Student: The target is a PIN domain-containing protein from Thermoprotei. Its site mixes acidic, basic and nonpolar side chains across strands and loops. How can a nanobody cover the greasy parts without burying charges that have no partner?

The target sequence is: MKKISLKIDLGKYMSVKLQLDEAKKLLEEIVKELNIKSKDINESFRILNNFDEFYSYQQKKFKDYLTPDKDVSDMIKGAVVVDNLKLLKEDKKKYVVITFDRRLKEDIIIKSLKLIGYEPVIEGS

The starting nanobody is: QLQLVESGGGLVQAGGSMRLSCAASRNFRAYIVGWHRQAPGKQRELVAKIGFWTTDFKDSVKGRFTISRDNTKNTVYLQMNSLKVEDTAVYYCAARRPKSGKEYWGQGTQVTVSS

Backbone model:
Amino acid sequence: MKKISLKIDLGKYMSVKLQLDEAKKLLEEIVKELNIKSKDINESFRILNNFDEFYSYQQKKFKDYLTPDKDVSDMIKGAVVVDNLKLLKEDKKKYVVITFDRRLKEDIIIKSLKLIGYEPVIEGS
Amino acid sequence: QLQLVESGGGLVQAGGSMRLSCAASRNFRAYIVGWHRQAPGKQRELVAKIGFWTTDFKDSVKGRFTISRDNTKNTVYLQMNSLKVEDTAVYYCAARRPKSGKEYWGQGTQVTVSS
């Protein structure tokens, strides 16, 4: 079991930094726990499955983060999971900072992190 | 309202170093803070920014500039090393919350790099 920082900012957005493959596993686990299908999740996988292309775009445009497209119906029914993604390359490894939708319950995020082998430590802003 | 004050500018020889400070009127740890510069006759450009998880730099300053935050002093620092004449500019700090269109700006501090 590894410890991982789960950060919460003043706007109540929670975020976590993971290696690319672990970020995919986390999103898969959250989808399973919620038993949902939403556009932001599909678009998040599209971004993560095409990491190098989106990383180049992010860096070229000096973007703070990438925002997966969202469906209005998903927003209305509270099915949005991912608010934004920041792609990183550090020490020749690929990382992702996932920022979750404000309405995604903290306990779902914590449970899903535990299921993929992490013990989350909540850190405030 | 968030107020920002830059300091630390001045005259420095090429190859030298200088640290700029951006002091905030209140806690701004949740803000993305960017350093912009404007040389005479040029458009203002973002050269460095610091957010909650990451720092980012324009290619022309990567490896020479670093950025850090001291939340106990409500201050963001830009450390500029290996300065070049081309770095001569007025340097501004700006702060915004993620997803906000509202951006707060300081008044700027002059950095002059002599050969």

Tutor: We can compare substitutions in the binder, numbering each chain sequentially rather than by an antibody scheme. All structures and binding changes here are predictions, not measurements.

Student: In the first trial, would Ile32Thr in CDR1 bind better or worse than the start?

Tutor: Far worse, by prediction. Ile32 rests against the target's Asp64, whereas the threonine variant has no reliable placement. A smaller, more polar side chain may support this region poorly.

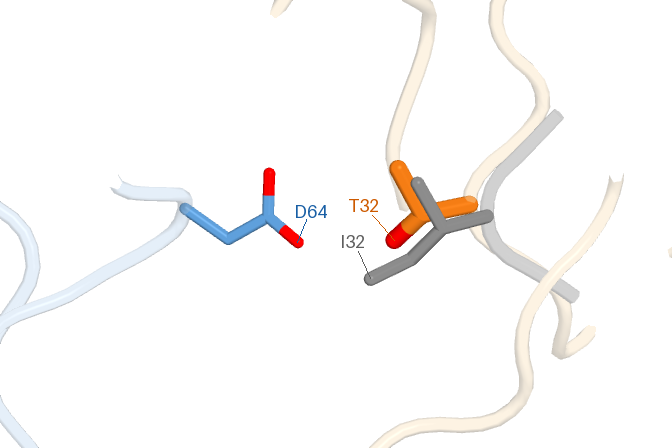
Ile32Thr beside target Asp64, with the old side chain gray, the new one orange and target residues blue. Each close-up shows one of several predicted models, with close polar atoms joined by dashes; a bond that most other predictions lack is treated as absent in the text.

Student: Should Pro98Tyr in CDR3 be considered a gain-of-binding variant?

Tutor: Yes, it gains predicted binding and becomes the best design so far. Proline only grazes the target's Tyr65. Tyrosine lies against target Tyr13, Tyr65, Asn84 and Thr99 and hydrogen-bonds to Asp83 and Asn84, so a ring with a polar tip seems to suit this mixed patch.

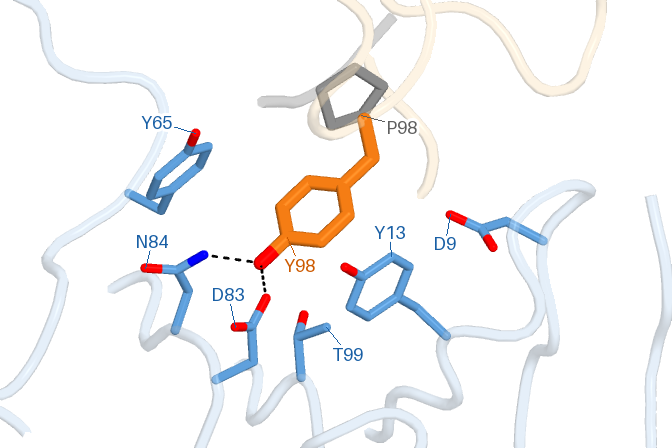
Pro98Tyr among target Tyr13, Tyr65, Asp83, Asn84 and Thr99.

Student: Is binding gained or reduced with Trp53Phe/Tyr98Pro?

Tutor: Greatly reduced in the model. Trp53 in CDR2 covers target Ser5, Lys7, Ser15, Val16, Lys17 and Val97 and hydrogen-bonds to Ser15. Shrinking it while removing the binder's Tyr98 leaves no convincing complex, and the two effects cannot be separated.

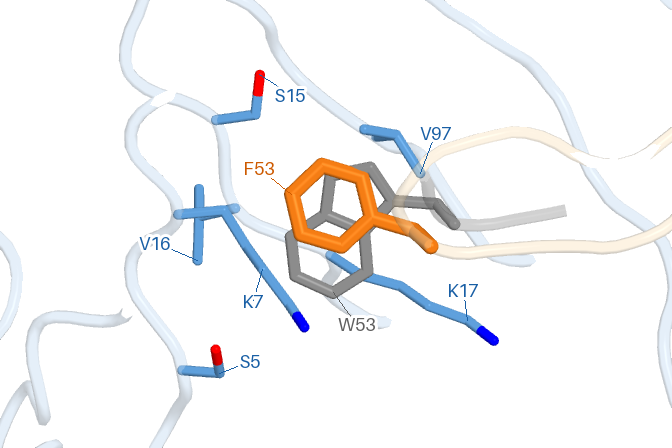
Trp53Phe near target Lys7, Ser15, Lys17 and Val97.

Student: Weaker or stronger: the binder with Lys49Val in CDR2?

Tutor: Much weaker, as computed. Lys49 forms a salt bridge with target Asp64, leans on Phe62 and hydrogen-bonds to its backbone. Valine can make neither polar interaction, which may be why its binding position is unresolved.

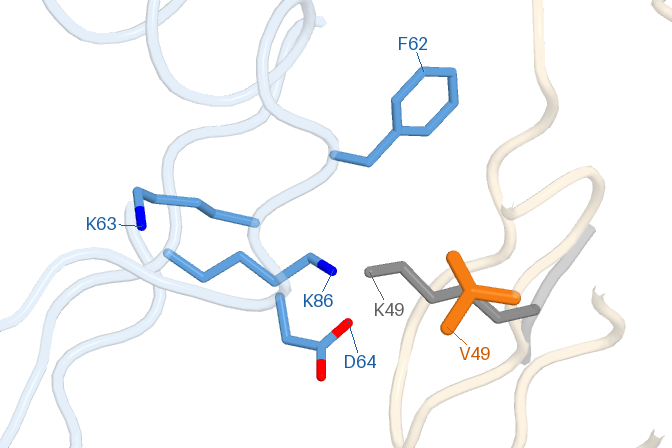
Lys49Val near target Phe62, Lys63, Asp64 and Lys86.

Student: What's the binding verdict on Asp56Ala/Tyr98Met?

Tutor: Unfavorable: far weaker predicted binding, with no dependable structure. Alanine cannot keep the salt bridge from CDR2's Asp56 to target Lys86, and methionine lacks the ring and hydroxyl of the binder's Tyr98. Either loss could matter.

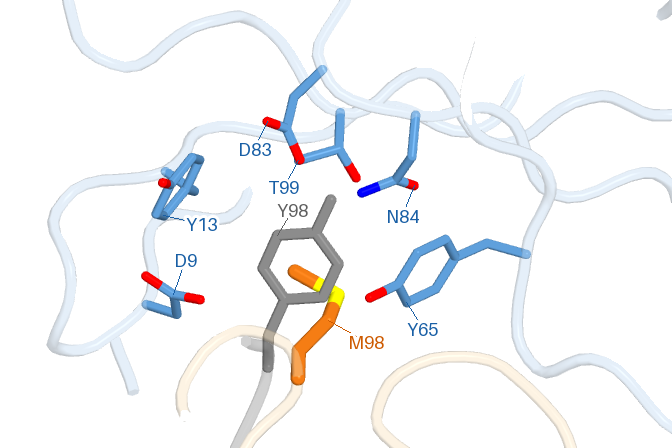
Tyr98Met among target Tyr13, Tyr65, Asp83 and Asn84.

Student: Would Thr54Leu/Arg96Lys bind better or worse than the best design so far?

Tutor: Far worse, the model suggests. Thr54 in CDR2 touches target Lys86 and Leu88, while Arg96 in CDR3 pairs with target Asp64. Leucine adds nonpolar bulk and lysine keeps the charge with less reach, but without a trustworthy complex the cause stays open.

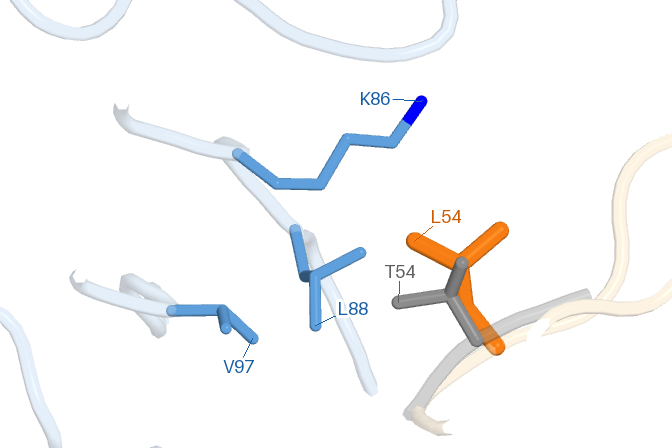
Thr54Leu near target Lys86, Leu88 and Val97.

Student: Does Ile32Leu count as a gain?

Tutor: No, predicted binding is neutral, so isoleucine stays. In the current design neither side chain holds steady contact with the target. Given the threonine result, nonpolar bulk here may help shape the binder itself.

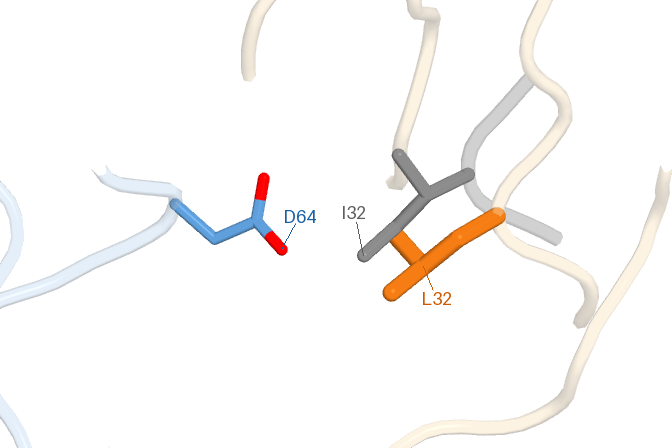
Ile32Leu beside target Asp64.

Student: Is binding gained or reduced with Arg29Asn/Lys99Ser?

Tutor: Reduced, by prediction. In CDR1, asparagine loses arginine's contacts with target Gly124 and Ser125. In CDR3, serine trades lysine's salt bridge to target Asp83 and contact with Tyr13 for packing and a backbone hydrogen bond with Tyr65. The binder's Lys49 also leaves target Phe62, so several losses could contribute.

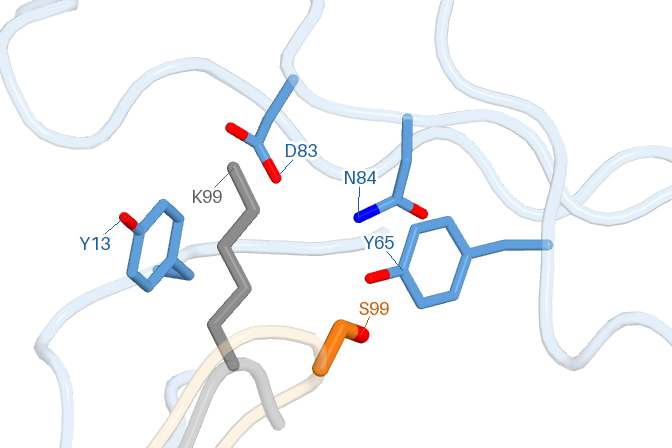
Lys99Ser near target Tyr13, Tyr65, Asp83 and Asn84.

Student: Weaker or stronger with Lys99Tyr?

Tutor: Much weaker in the model, which cannot settle on a bound arrangement. Tyrosine has no positive charge to offer target Asp83, and its ring may be hard to accommodate.

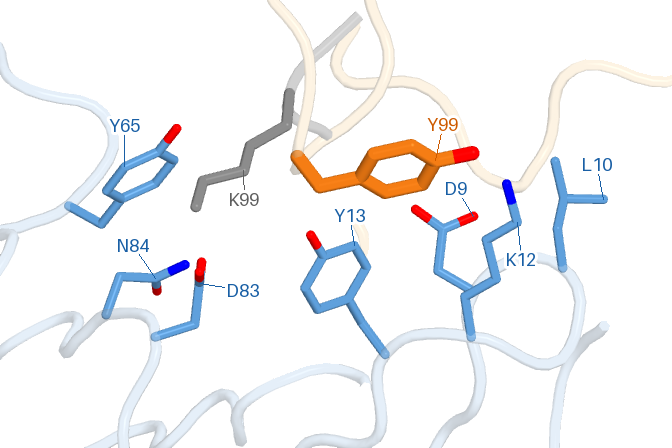
Lys99Tyr near target Tyr13, Tyr65 and Asp83.

Student: What's the verdict on Arg96Ser?

Tutor: Unfavorable: weaker computed binding. The salt bridge to target Asp64 disappears, and the short serine finds no lasting contact. The binder's Lys49 also loses its hydrogen bond to target Phe62.

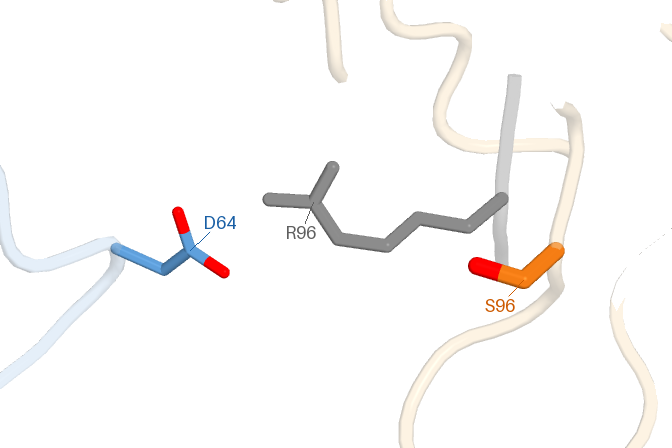
Arg96Ser beside target Asp64.

Student: Would Trp53Tyr bind better or worse?

Tutor: Worse, as predicted. Tyrosine keeps most of tryptophan's neighbors and hydrogen-bonds to the backbone of target Ser15, but no longer reaches Ser5. The larger indole probably covers these strands better.

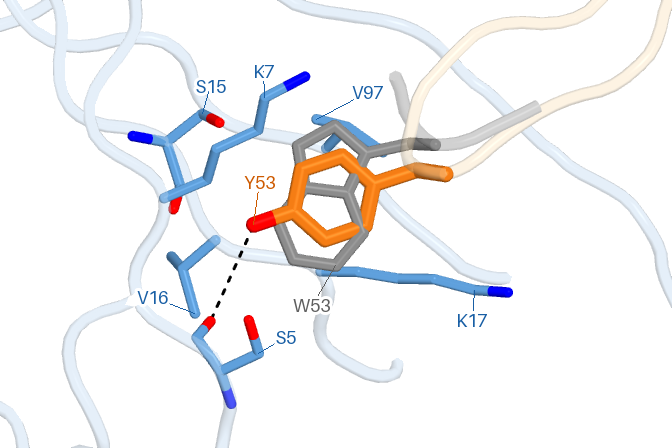
Trp53Tyr near target Ser5, Lys7, Ser15, Lys17 and Val97.

Student: Should Arg96Leu be considered a gain-of-binding variant?

Tutor: No, it is expected to lose binding. Leucine gives up the salt bridge to target Asp64 and makes no steady contact instead. As with serine, the missing polar link is a likely cause.

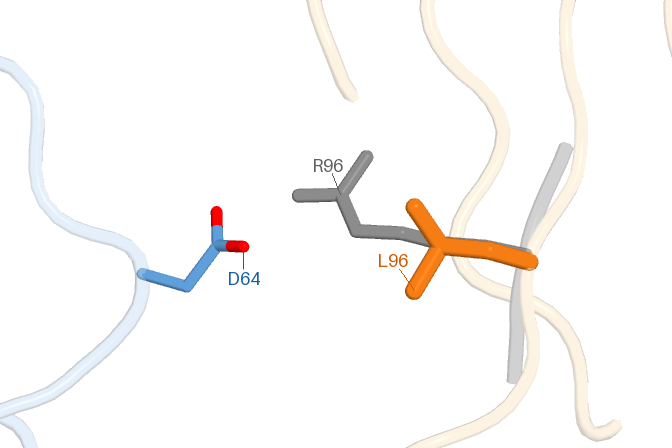
Arg96Leu beside target Asp64.

Student: Is binding gained or reduced with Phe57Tyr in CDR2?

Tutor: Neither; modelled binding is about the same, and phenylalanine stays. Both rings merely brush target Phe62, apparently leaving the hydroxyl little to do.

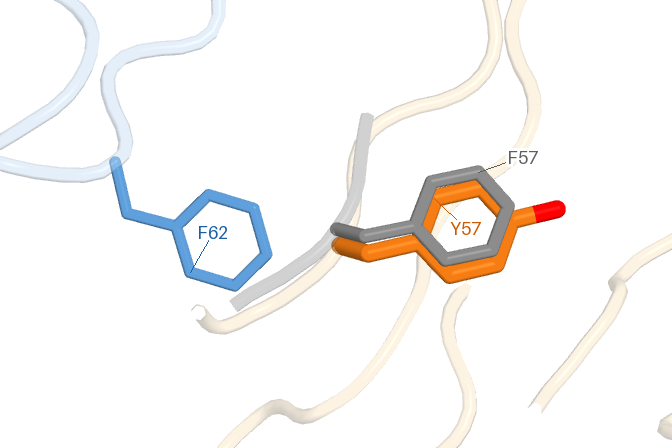
Phe57Tyr beside target Phe62.

Student: Weaker or stronger: the binder with Ala30Ser in CDR1?

Tutor: Stronger by prediction, making it the best design so far. Serine keeps alanine's contact with target Ser125 and adds one with Asp9. A small polar group plausibly suits that acidic neighbor, although no hydrogen bond appears.

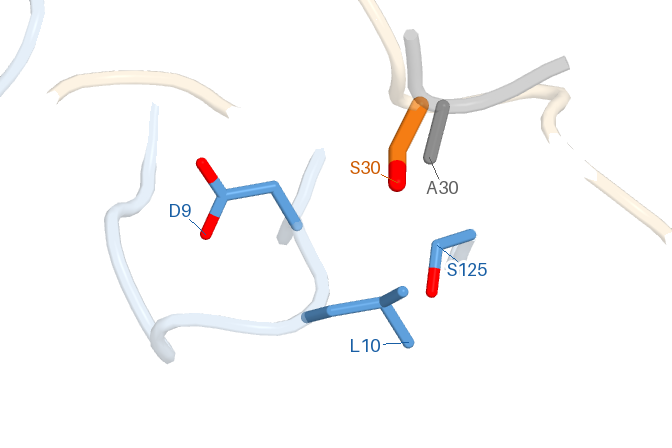
Ala30Ser near target Asp9, Leu10 and Ser125.

Student: What's the verdict on Tyr98Asn/Lys99Tyr?

Tutor: Unfavorable: far weaker modelled binding. Asn98 replaces tyrosine's broad packing and hydrogen bonds with just a backbone hydrogen bond to target Asn84. Tyr99 touches target Tyr13 but forfeits the salt bridge to Asp83. A ring one position along does not seem to compensate.

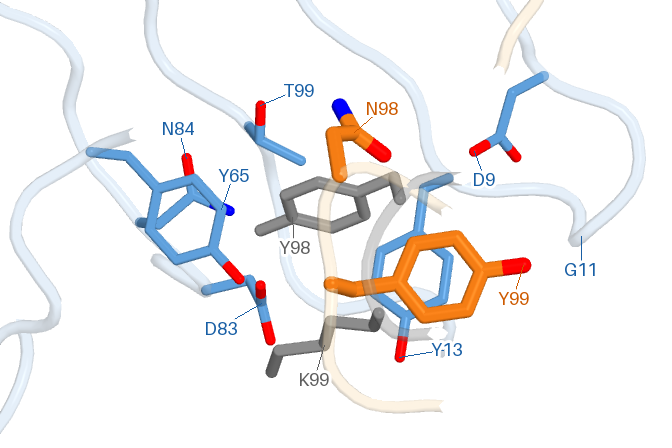
Tyr98Asn/Lys99Tyr among target Tyr13, Tyr65, Asp83 and Asn84.

Student: Would Lys49Asp bind better or worse than the best design so far?

Tutor: Far worse in the prediction, with no credible docked position. It puts a negative charge where lysine pairs with target Asp64. Repulsion may contribute, though the valine result suggests that losing lysine is costly enough.

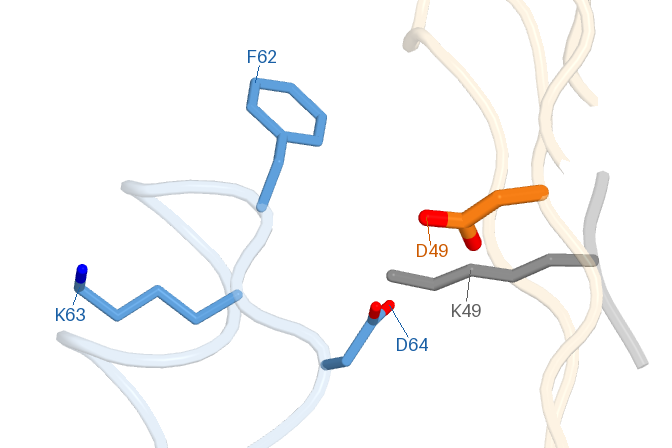
Lys49Asp near target Phe62, Lys63 and Asp64.

Student: Is Phe57Tyr/Tyr98Phe a gain-of-binding variant?

Tutor: No, it loses predicted binding. Phe98 keeps most of the packing but cannot hydrogen-bond to target Asp83 and Asn84, while Tyr57 still only skims target Phe62. Since Phe57Tyr alone is neutral in an earlier trial, the hydroxyl lost at position 98 is the likelier cause.

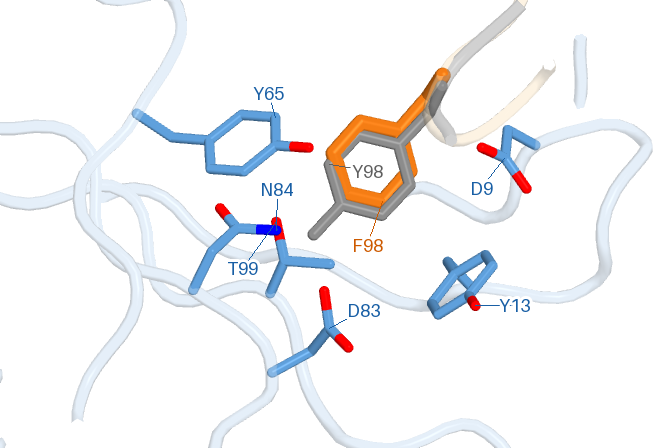
Tyr98Phe among target Tyr13, Tyr65, Asp83 and Asn84.

Student: Is binding gained or reduced with Arg29Thr/Thr54Asp?

Tutor: Gained, as computed, and both substitutions carry forward. Thr29 still touches target Ser125. Asp54 stays against target Leu88 and turns threonine's simple contact with Lys86 into a salt bridge, while the binder's Asp56 adds a hydrogen bond to target Gln59. The charge pair is an appealing explanation, but neither substitution is tested alone.

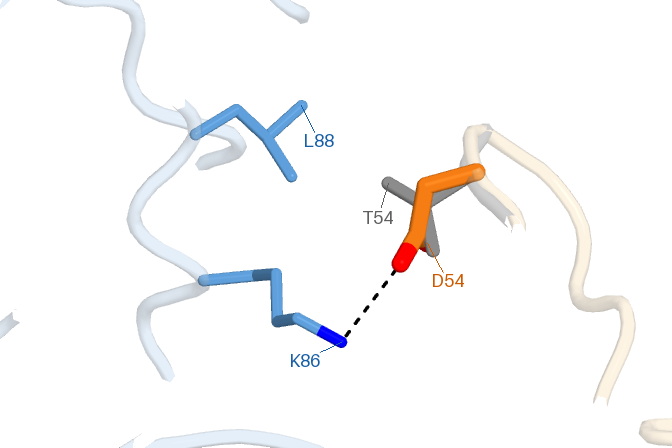
Thr54Asp near target Lys86 and Leu88.

Student: Weaker or stronger with Phe52Trp/Arg96Tyr?

Tutor: Neither, by prediction, so the pair is not kept. Phe52 in CDR2 lies along target Lys7, Ile8 and Asp9, with a backbone hydrogen bond to Lys7. Tryptophan loses that bond and touches Lys7, Glu123 and Gly124. The binder's Tyr96 replaces the salt bridge to target Asp64 with a hydrogen bond. Both may be tolerated, or their effects may cancel.

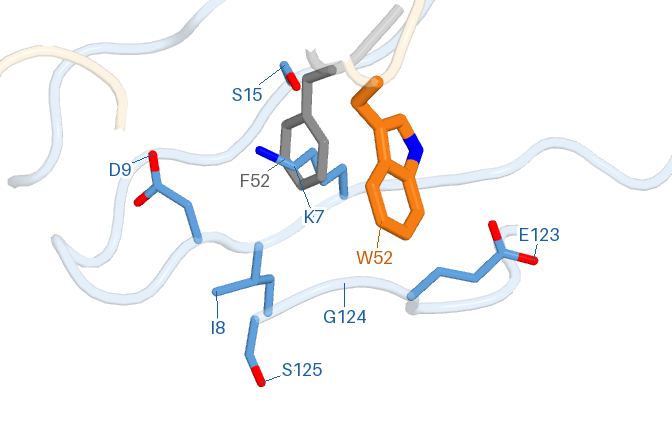
Phe52Trp near target Lys7, Ile8, Asp9, Glu123 and Gly124.

Student: Which design ranks best overall?

Tutor: The one carrying Arg29Thr/Ala30Ser/Thr54Asp/Pro98Tyr. It is predicted to bind far better than the start, with moderate confidence in its interface.

Its sequence is: QLQLVESGGGLVQAGGSMRLSCAASRNFTSYIVGWHRQAPGKQRELVAKIGFWDTDFKDSVKGRFTISRDNTKNTVYLQMNSLKVEDTAVYYCAARRYKSGKEYWGQGTQVTVSS

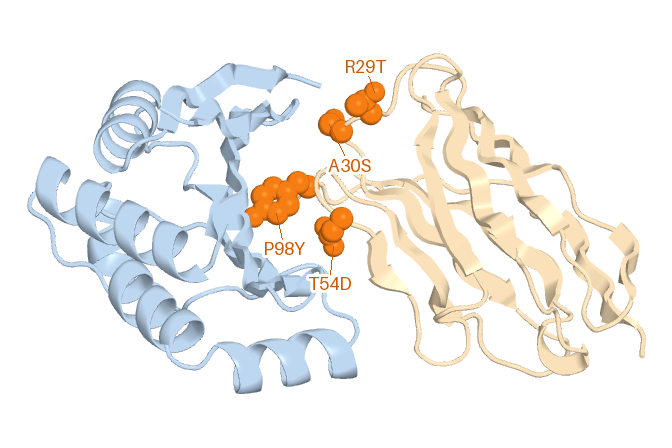
The final complex, with the target pale blue, the binder pale orange and the Arg29Thr/Ala30Ser/Thr54Asp/Pro98Tyr side chains as orange spheres.

Student: So what does this target want from a binder?

Tutor: The predictions favor aromatic side chains that both pack and hydrogen-bond: Trp53 on the strands around target Ser15, and Tyr98 against target Tyr13 and Tyr65, bonding to Asp83 and Asn84. The binder's Phe52 adds packing along target Lys7 to Asp9.

Around those rings, they favor matched charges. The binder's Lys49 and Arg96 face target Asp64, its Lys99 faces target Asp83, and its Asp54 and Asp56 face target Lys86. In CDR1, they favor a small polar serine at position 30 and isoleucine or leucine at 32.

They argue against shrinking the binder's ring at 53, removing the ring or hydroxyl at 98, replacing the lysines at 49 and 99, putting threonine at 32, or leaving position 96 without a polar group that reaches target Asp64.